Designing an antibody against an MqsR family toxin

The target is an MqsR family toxin from a type II toxin-antitoxin system of an unclassified Variovorax, and the sequence used may be just one domain of the protein.

Target sequence: MLRLGRISFKPDDSAMEKSKPRWSLSVVRALAVEGRWAVSHSALAGAARLGLDAAGLLRLVMALGSADFHRSMNRAADRRSWQDVYRTAGATGCVELKLSAQAELLIASCQACRP

The binder is an antibody Fv, with starting sequences: VH: QVQLPESGPRLVKPSETLSLTCSVSGESVSNRNHFWTWIRQHPGKGLEWIGNILRRGKTRYSPSLKTRLTISIDTSKNQFYLRLNSATAADTAVYYCARFDFYDESGNYIRGGMDVWGQGTTVTVSS VL: DIVMTQSPLSLPVTPGEPASISCRSSQSLGPWVRVQGVDWYLQKPGQSPQLLIYLDSTRFSGVPDRFSGSGSGTYFTLKISRVEAEDVGVYYCMQLSRGLLTFGQGTKVEIK

Backbone model:
């Protein structure tokens, strides 16, 4: 069978990356101003370990610049689970944030940067 | 000193359009650091948000009023407006306009609150 | 929809005594938390509402430090350390979430 020649999509890929953000920071900020944002429980827990509550986490996101962009990645093979990853300076060092902004600003992860 | 007087007809007949004006003084209505809000209070009841107009004219409406509601802005007159179609007695209330603060003059996100309110205007919907 | 539930709805006080008002935000069950912080407003008799506290605990300019706010998760509290006669009126909590502003029902504070 000729199915072996089709490699444009592999269901077992764990992630895909892009070198530019999926959503602009202007969209991110607009959603935040409108109160259209949410935080995962894991991101809240990660923020708390860094001394941030949800309001502090949002302030960190609102202060992001384009230079803070690290990568865009797809968490699943469905190609609809994109997240933009940012790395920025926090009070205790480098902070890594994962977010999406399709219908709402969703802050999925907040943790210390890994080496 | 920023002030937000409300004005408009005090008596509206059922089925007609309730129309109010908020006149902004002391700053430009096109100021990007704020958005402009309508709130009402029925007799003996609490505060109810109606809607607001955001930067560049984008609006948000209370779901319960959305189908009858229009909020608009006129930068040349420094005013924003409320229109509520098909008025009923249930629309009798004191109507307030208010300013909602978002950014300081340095561009920092402050997420203030409704820091300036109009004096309120009573509108009665009755035959 | 988000509902803000205040308690108590009526609060008779004696001047000089402390007062406490609570506000609870409903939230959807699920993996996401949508709490942005709560504002507190006072409407004195015959007046427009005025801002007291925003983002749970930040006092608005000119608000006396006998007013304090706190909150965690979906539960928020306004405290008045020593009530004065001028503090009578109806207190409202408010939340901005999902592009919507939602007020609590109000708490009427009055002198006994």

The site centers on the target's Val33 to His41, which runs from a helix through a loop into a strand, flanked by a helix bearing Leu58 and Met62 and a strand bearing Leu106 and Ala108. Binder residues are labeled heavy or light and numbered sequentially along each chain, not by an antibody convention. All structures and outcomes here come from computational prediction and evaluation of the interface, not from experiment. Each step is compared with the reference, the best design so far.

Step 1 combines heavy Leu54Ala with light Leu96Ile. Heavy Leu54 has no steady contact, while light Leu96 rests against the target's Glu34 and Gly35. The pair is strongly disfavored by the calculation, and no reliable pose emerges. Isoleucine branches nearer the backbone and may fit this turn poorly, but either mutation could be responsible.

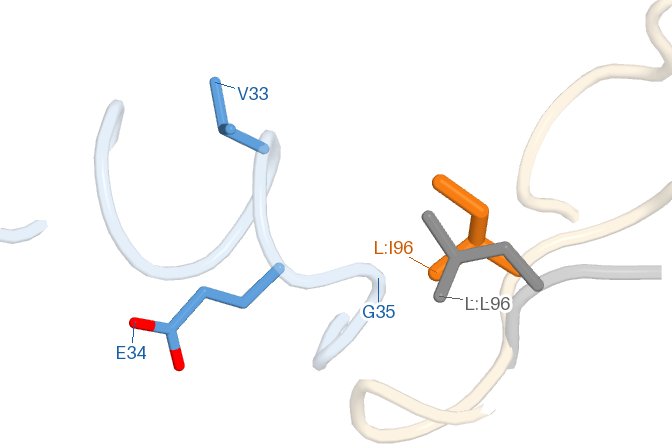
Light Leu96Ile beside target Val33, Glu34 and Gly35, with the old side chain gray, the new one orange and target residues blue. Each close-up shows one of several predicted models, with close polar atoms joined by dashes; the text counts only contacts that most of the models share.

Step 2 is light Arg98Lys, at a residue whose backbone hydrogen-bonds to that of the target's Gly35. The calculation disfavors it and cannot place the binder with confidence. Lysine keeps both the charge and the backbone groups, so the contacts do not explain the result.

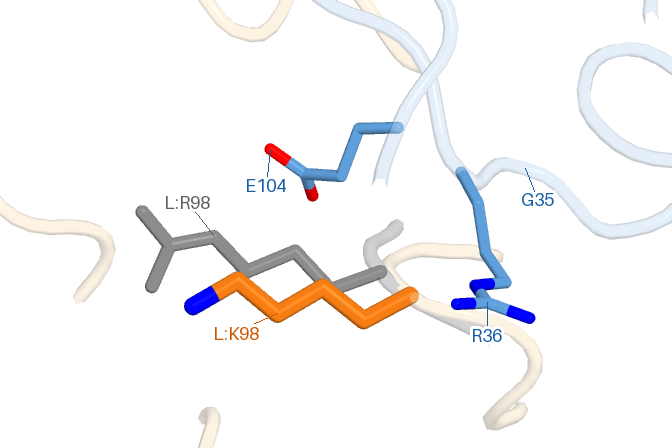
Light Arg98Lys near target Gly35, Arg36 and Glu104.

Step 3 pairs heavy Tyr109Met with light Leu96Ala. The tyrosine lies against the target's Val33, Leu58 and Met62, and the leucine against Glu34 and Gly35. This variant is heavily disfavored, and its pose is uncertain. Alanine probably leaves a gap at the target's turn, although its effect cannot be separated from the methionine's.

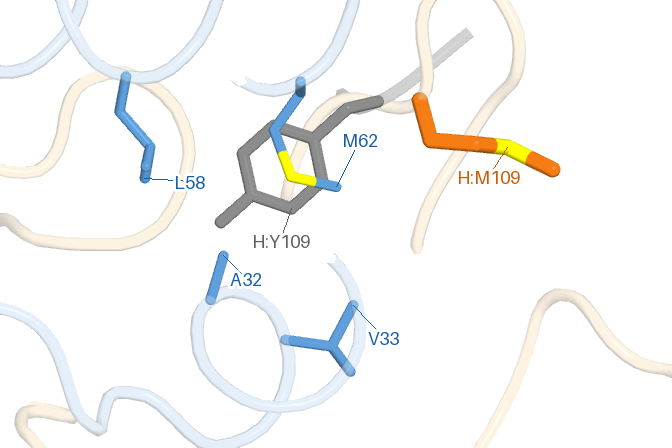
Heavy Tyr109Met, overlaid on the reference pose, with target Ala32, Val33, Leu58 and Met62.

Step 4 makes the single mutation heavy Arg60Tyr. The arginine forms a salt bridge with the target's Glu34 but also sits near the like charge of Arg36. The calculation favors the tyrosine, and the variant becomes the reference. Heavy Tyr60 hydrogen-bonds to Glu34 and packs against it, while light Leu55 gains contact with the target's Ala55. A neutral ring with a hydroxyl likely suits this spot because it engages the acid without repelling its basic neighbor.

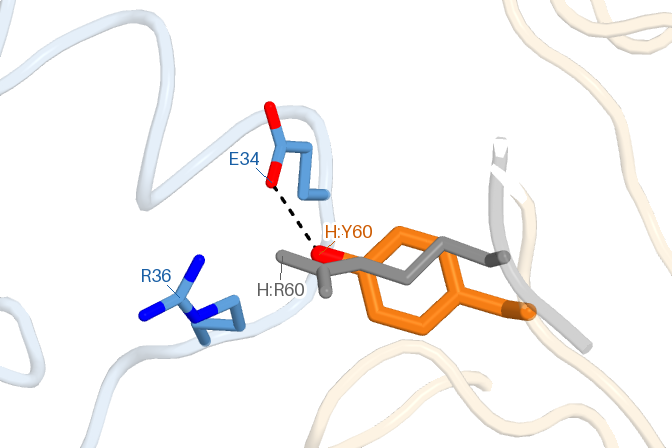
Heavy Arg60Tyr with target Glu34 and Arg36.

Step 5 introduces heavy Tyr60Asp, light Trp32Tyr and light Arg34Lys. Heavy Tyr60 holds the target's Glu34, light Trp32 covers Ala38, Val39, Ser40, Leu106 and Ala108, and light Arg34 touches Ala38 and pairs with Glu104. Together the mutations are strongly disfavored, leaving no dependable pose. Aspartate could repel Glu34, tyrosine offers less surface than tryptophan, and lysine has less reach than arginine, but none is tested alone.

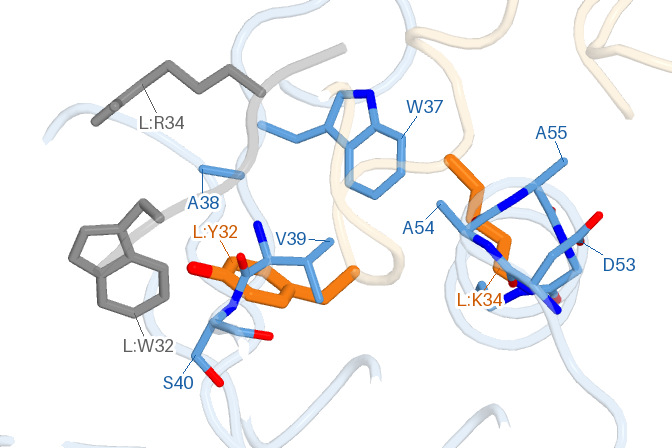
Light Trp32Tyr and Arg34Lys, overlaid on the reference pose, with target Trp37 to Ser40 and Asp53 to Leu57.

Step 6 joins heavy Asn108Ser to light Pro31Glu. The asparagine has no consistent contact, and the proline only grazes the target's Val39, Ser40 and His41. Favored by the calculation, this pair is carried forward. Heavy Ser108 makes no steady contact either, but light Glu31 forms a backbone-to-backbone hydrogen bond with His41. Replacing proline frees a backbone NH, which may explain the gain, though the serine could also contribute.

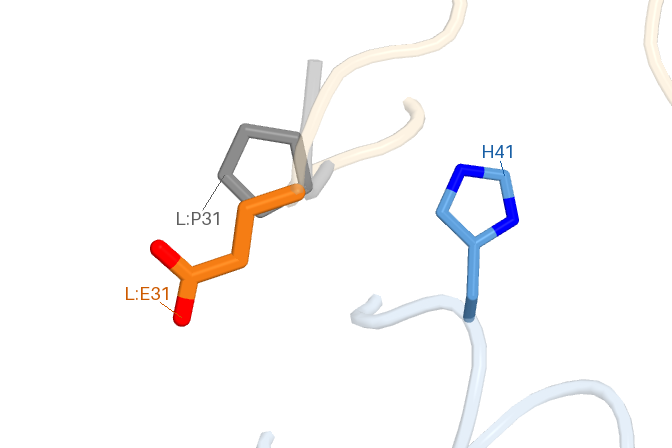
Light Pro31Glu with target His41.

Step 7 is the reversion heavy Tyr60Arg. Here the tyrosine hydrogen-bonds to the target's Glu34 and leans on Arg36. The arginine is sharply disfavored, and the model settles on no clear pose. This agrees with step 4 and suggests that a positive charge so near Arg36 costs more than the salt bridge returns.

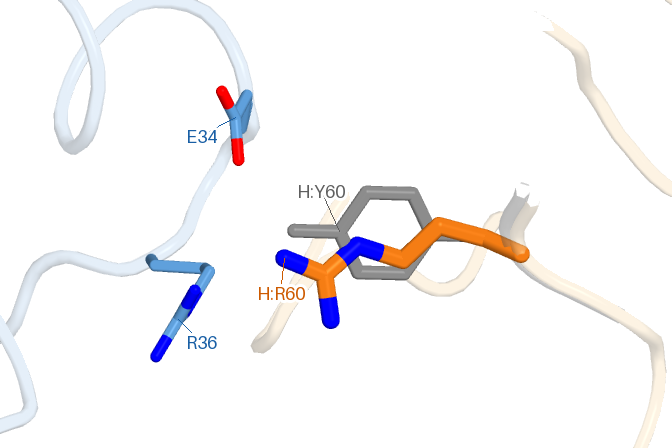
Heavy Tyr60Arg, overlaid on the reference pose, with target Glu34 and Arg36.

Step 8 tests heavy Leu54Phe with heavy Asp104Ala. The leucine now touches the target's Glu34, whereas the aspartate has no lasting contact. The calculation strongly disfavors the combination. Heavy Phe54 still meets Glu34, and heavy Ala104 has no steady partner. Light Leu55 loses the target's Leu58, but heavy Lys58 gains packing on Glu34, heavy Tyr109 on Val33, and light Gln36 a hydrogen bond to the Gly35 backbone. These contacts do not account for so large a setback.

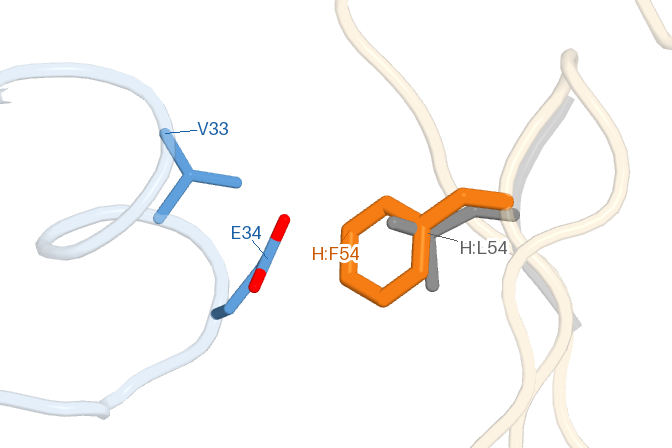
Heavy Leu54Phe with target Val33 and Glu34.

Step 9 is light Arg34Leu, replacing the residue that lies on the target's Ala38 and forms a salt bridge with Glu104. It is strongly disfavored, with no trustworthy pose. Leucine is shorter and uncharged, so loss of the salt bridge is the likely cause.

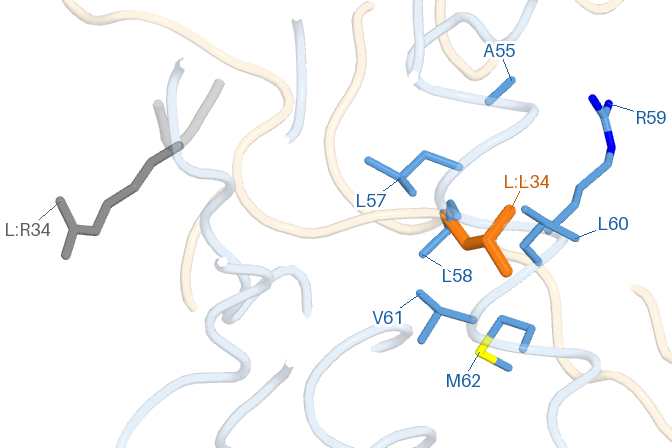
Light Arg34Leu, overlaid on the reference pose, with target Ala55 and Leu57 to Met62.

Step 10 brings together heavy Phe102His, heavy Tyr109Leu and light Gly37Pro. The phenylalanine touches the target's Val33, while neither the tyrosine nor the glycine has a steady contact in this reference. The calculation favors the trio, which becomes the new reference. Heavy His102 keeps Val33, heavy Leu109 reaches Arg29 and Met62, and light Pro37 meets Ala55. Elsewhere, heavy Phe35 gains Glu34, heavy Arg111 gains Val33 and light Val35 gains Ala54. Broader packing on the target's helices plausibly outweighs the two contacts lost, light Glu31 with His41 and light Leu55 with Leu58, but no one mutation can take the credit.

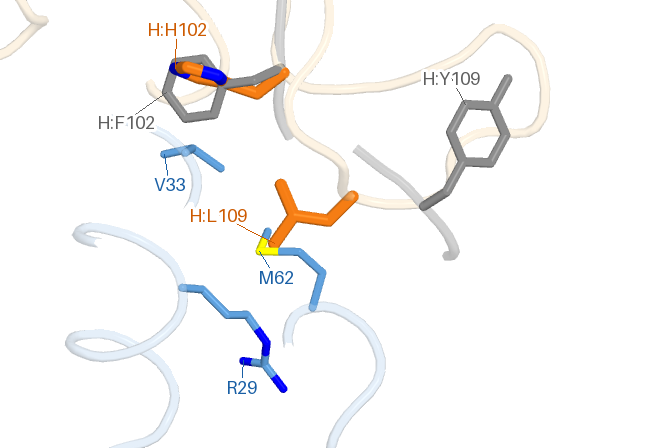
Heavy Tyr109Leu and Phe102His with target Arg29, Val33 and Met62, the previous binder overlaid on the new pose.

Step 11 is light Trp32Phe, at the ring spanning the target's Ala38, Val39, Ser40, Leu106 and Ala108. The mutation is heavily disfavored by the calculation. Phenylalanine keeps the other contacts but misses Ala108, and light Arg34 slips off Ala38. Small target side chains apparently leave a space that tryptophan's double ring fills better than a single ring.

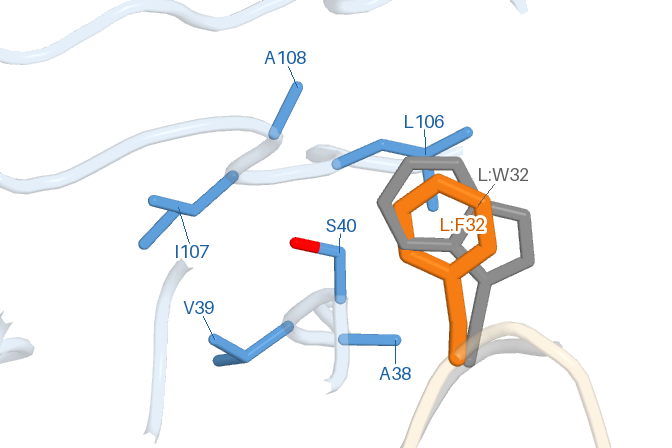
Light Trp32Phe with target Ala38 to Ser40 and Leu106 to Ala108.

Step 12 couples light Trp32Phe with light Arg34Asn, altering both the ring over the target's strands and the partner of its Glu104. The calculation strongly disfavors this and finds no convincing pose. Phenylalanine is already costly alone, and short, neutral asparagine cannot restore the salt bridge.

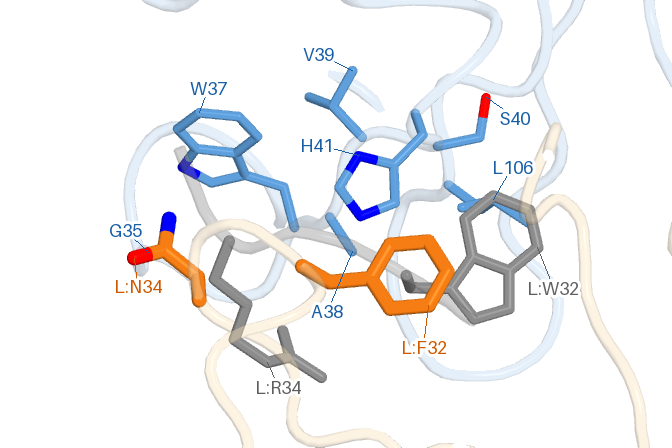
Light Trp32Phe and Arg34Asn with target Gly35, Trp37 to His41 and Leu106.

Step 13 combines heavy His102Ile and light Gln36Val. The histidine contacts the target's Val33, and the glutamine packs against Trp37, hydrogen-bonding to both its backbone and its side chain. This design is markedly disfavored. Heavy Ile102 retains Val33, but light Val36 has no steady contact, heavy Phe35 loses Val33 and light Arg34 loses Ala38. Valine's lack of a polar side chain is the likelier cause, though it is not isolated.

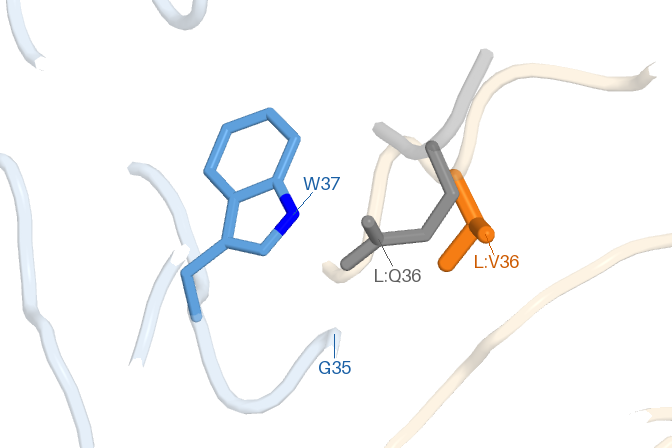
Light Gln36Val with target Gly35 and Trp37.

Step 14 makes three light-chain mutations, Trp32Phe, Arg34Asn and Thr58Asp. The tryptophan covers the target's strands, the arginine pairs with Glu104, and the threonine hydrogen-bonds to Arg59. The set is strongly disfavored, and its pose remains unresolved. Aspartate might in principle pair with Arg59, but it does not rescue the other two mutations, and its own effect is unknown.

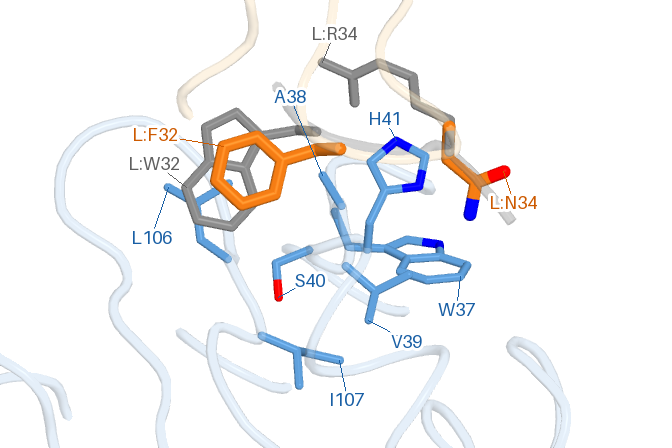
Light Trp32Phe and Arg34Asn with target Trp37 to His41, Leu106 and Ile107.

The best design overall is that of step 10. It carries heavy Arg60Tyr, Phe102His, Asn108Ser and Tyr109Leu, with light Pro31Glu and Gly37Pro. The calculation favors it greatly over the start and predicts its interface with confidence.

Final sequences: VH: QVQLPESGPRLVKPSETLSLTCSVSGESVSNRNHFWTWIRQHPGKGLEWIGNILRRGKTYYSPSLKTRLTISIDTSKNQFYLRLNSATAADTAVYYCARFDHYDESGSLIRGGMDVWGQGTTVTVSS VL: DIVMTQSPLSLPVTPGEPASISCRSSQSLGEWVRVQPVDWYLQKPGQSPQLLIYLDSTRFSGVPDRFSGSGSGTYFTLKISRVEAEDVGVYYCMQLSRGLLTFGQGTKVEIK

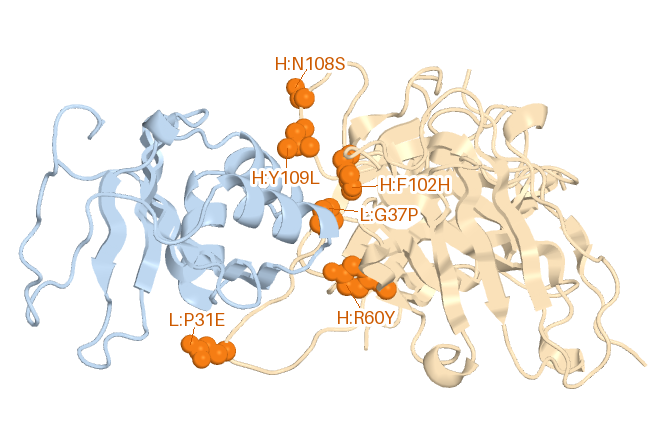
The final complex, with the target pale blue, the binder pale orange and side chains that differ from the start as orange spheres.

Against this target, the predictions favor tryptophan at light 32 to cover the strands around Ala38 and Ala108, arginine at light 34 to pair with Glu104, and neutral tyrosine at heavy 60 beside Glu34 and Arg36. Arginine is also preferred to lysine at light 98. Backbone hydrogen bonds from light Gly30, Val33, Arg98 and Gly99 hold the target's Glu34 to His41 stretch, and heavy Lys58 adds a salt bridge to Glu34.

With less certainty, since these positions change only alongside others, the predictions favor glutamine at light 36 for the target's Trp37, leucine at light 96 against its turn, and compact nonpolar residues at heavy 109 and light 37 against its helices. They argue against shrinking the ring at light 32, removing the charge at light 34, or placing arginine at heavy 60, and even conservative substitutions can be costly.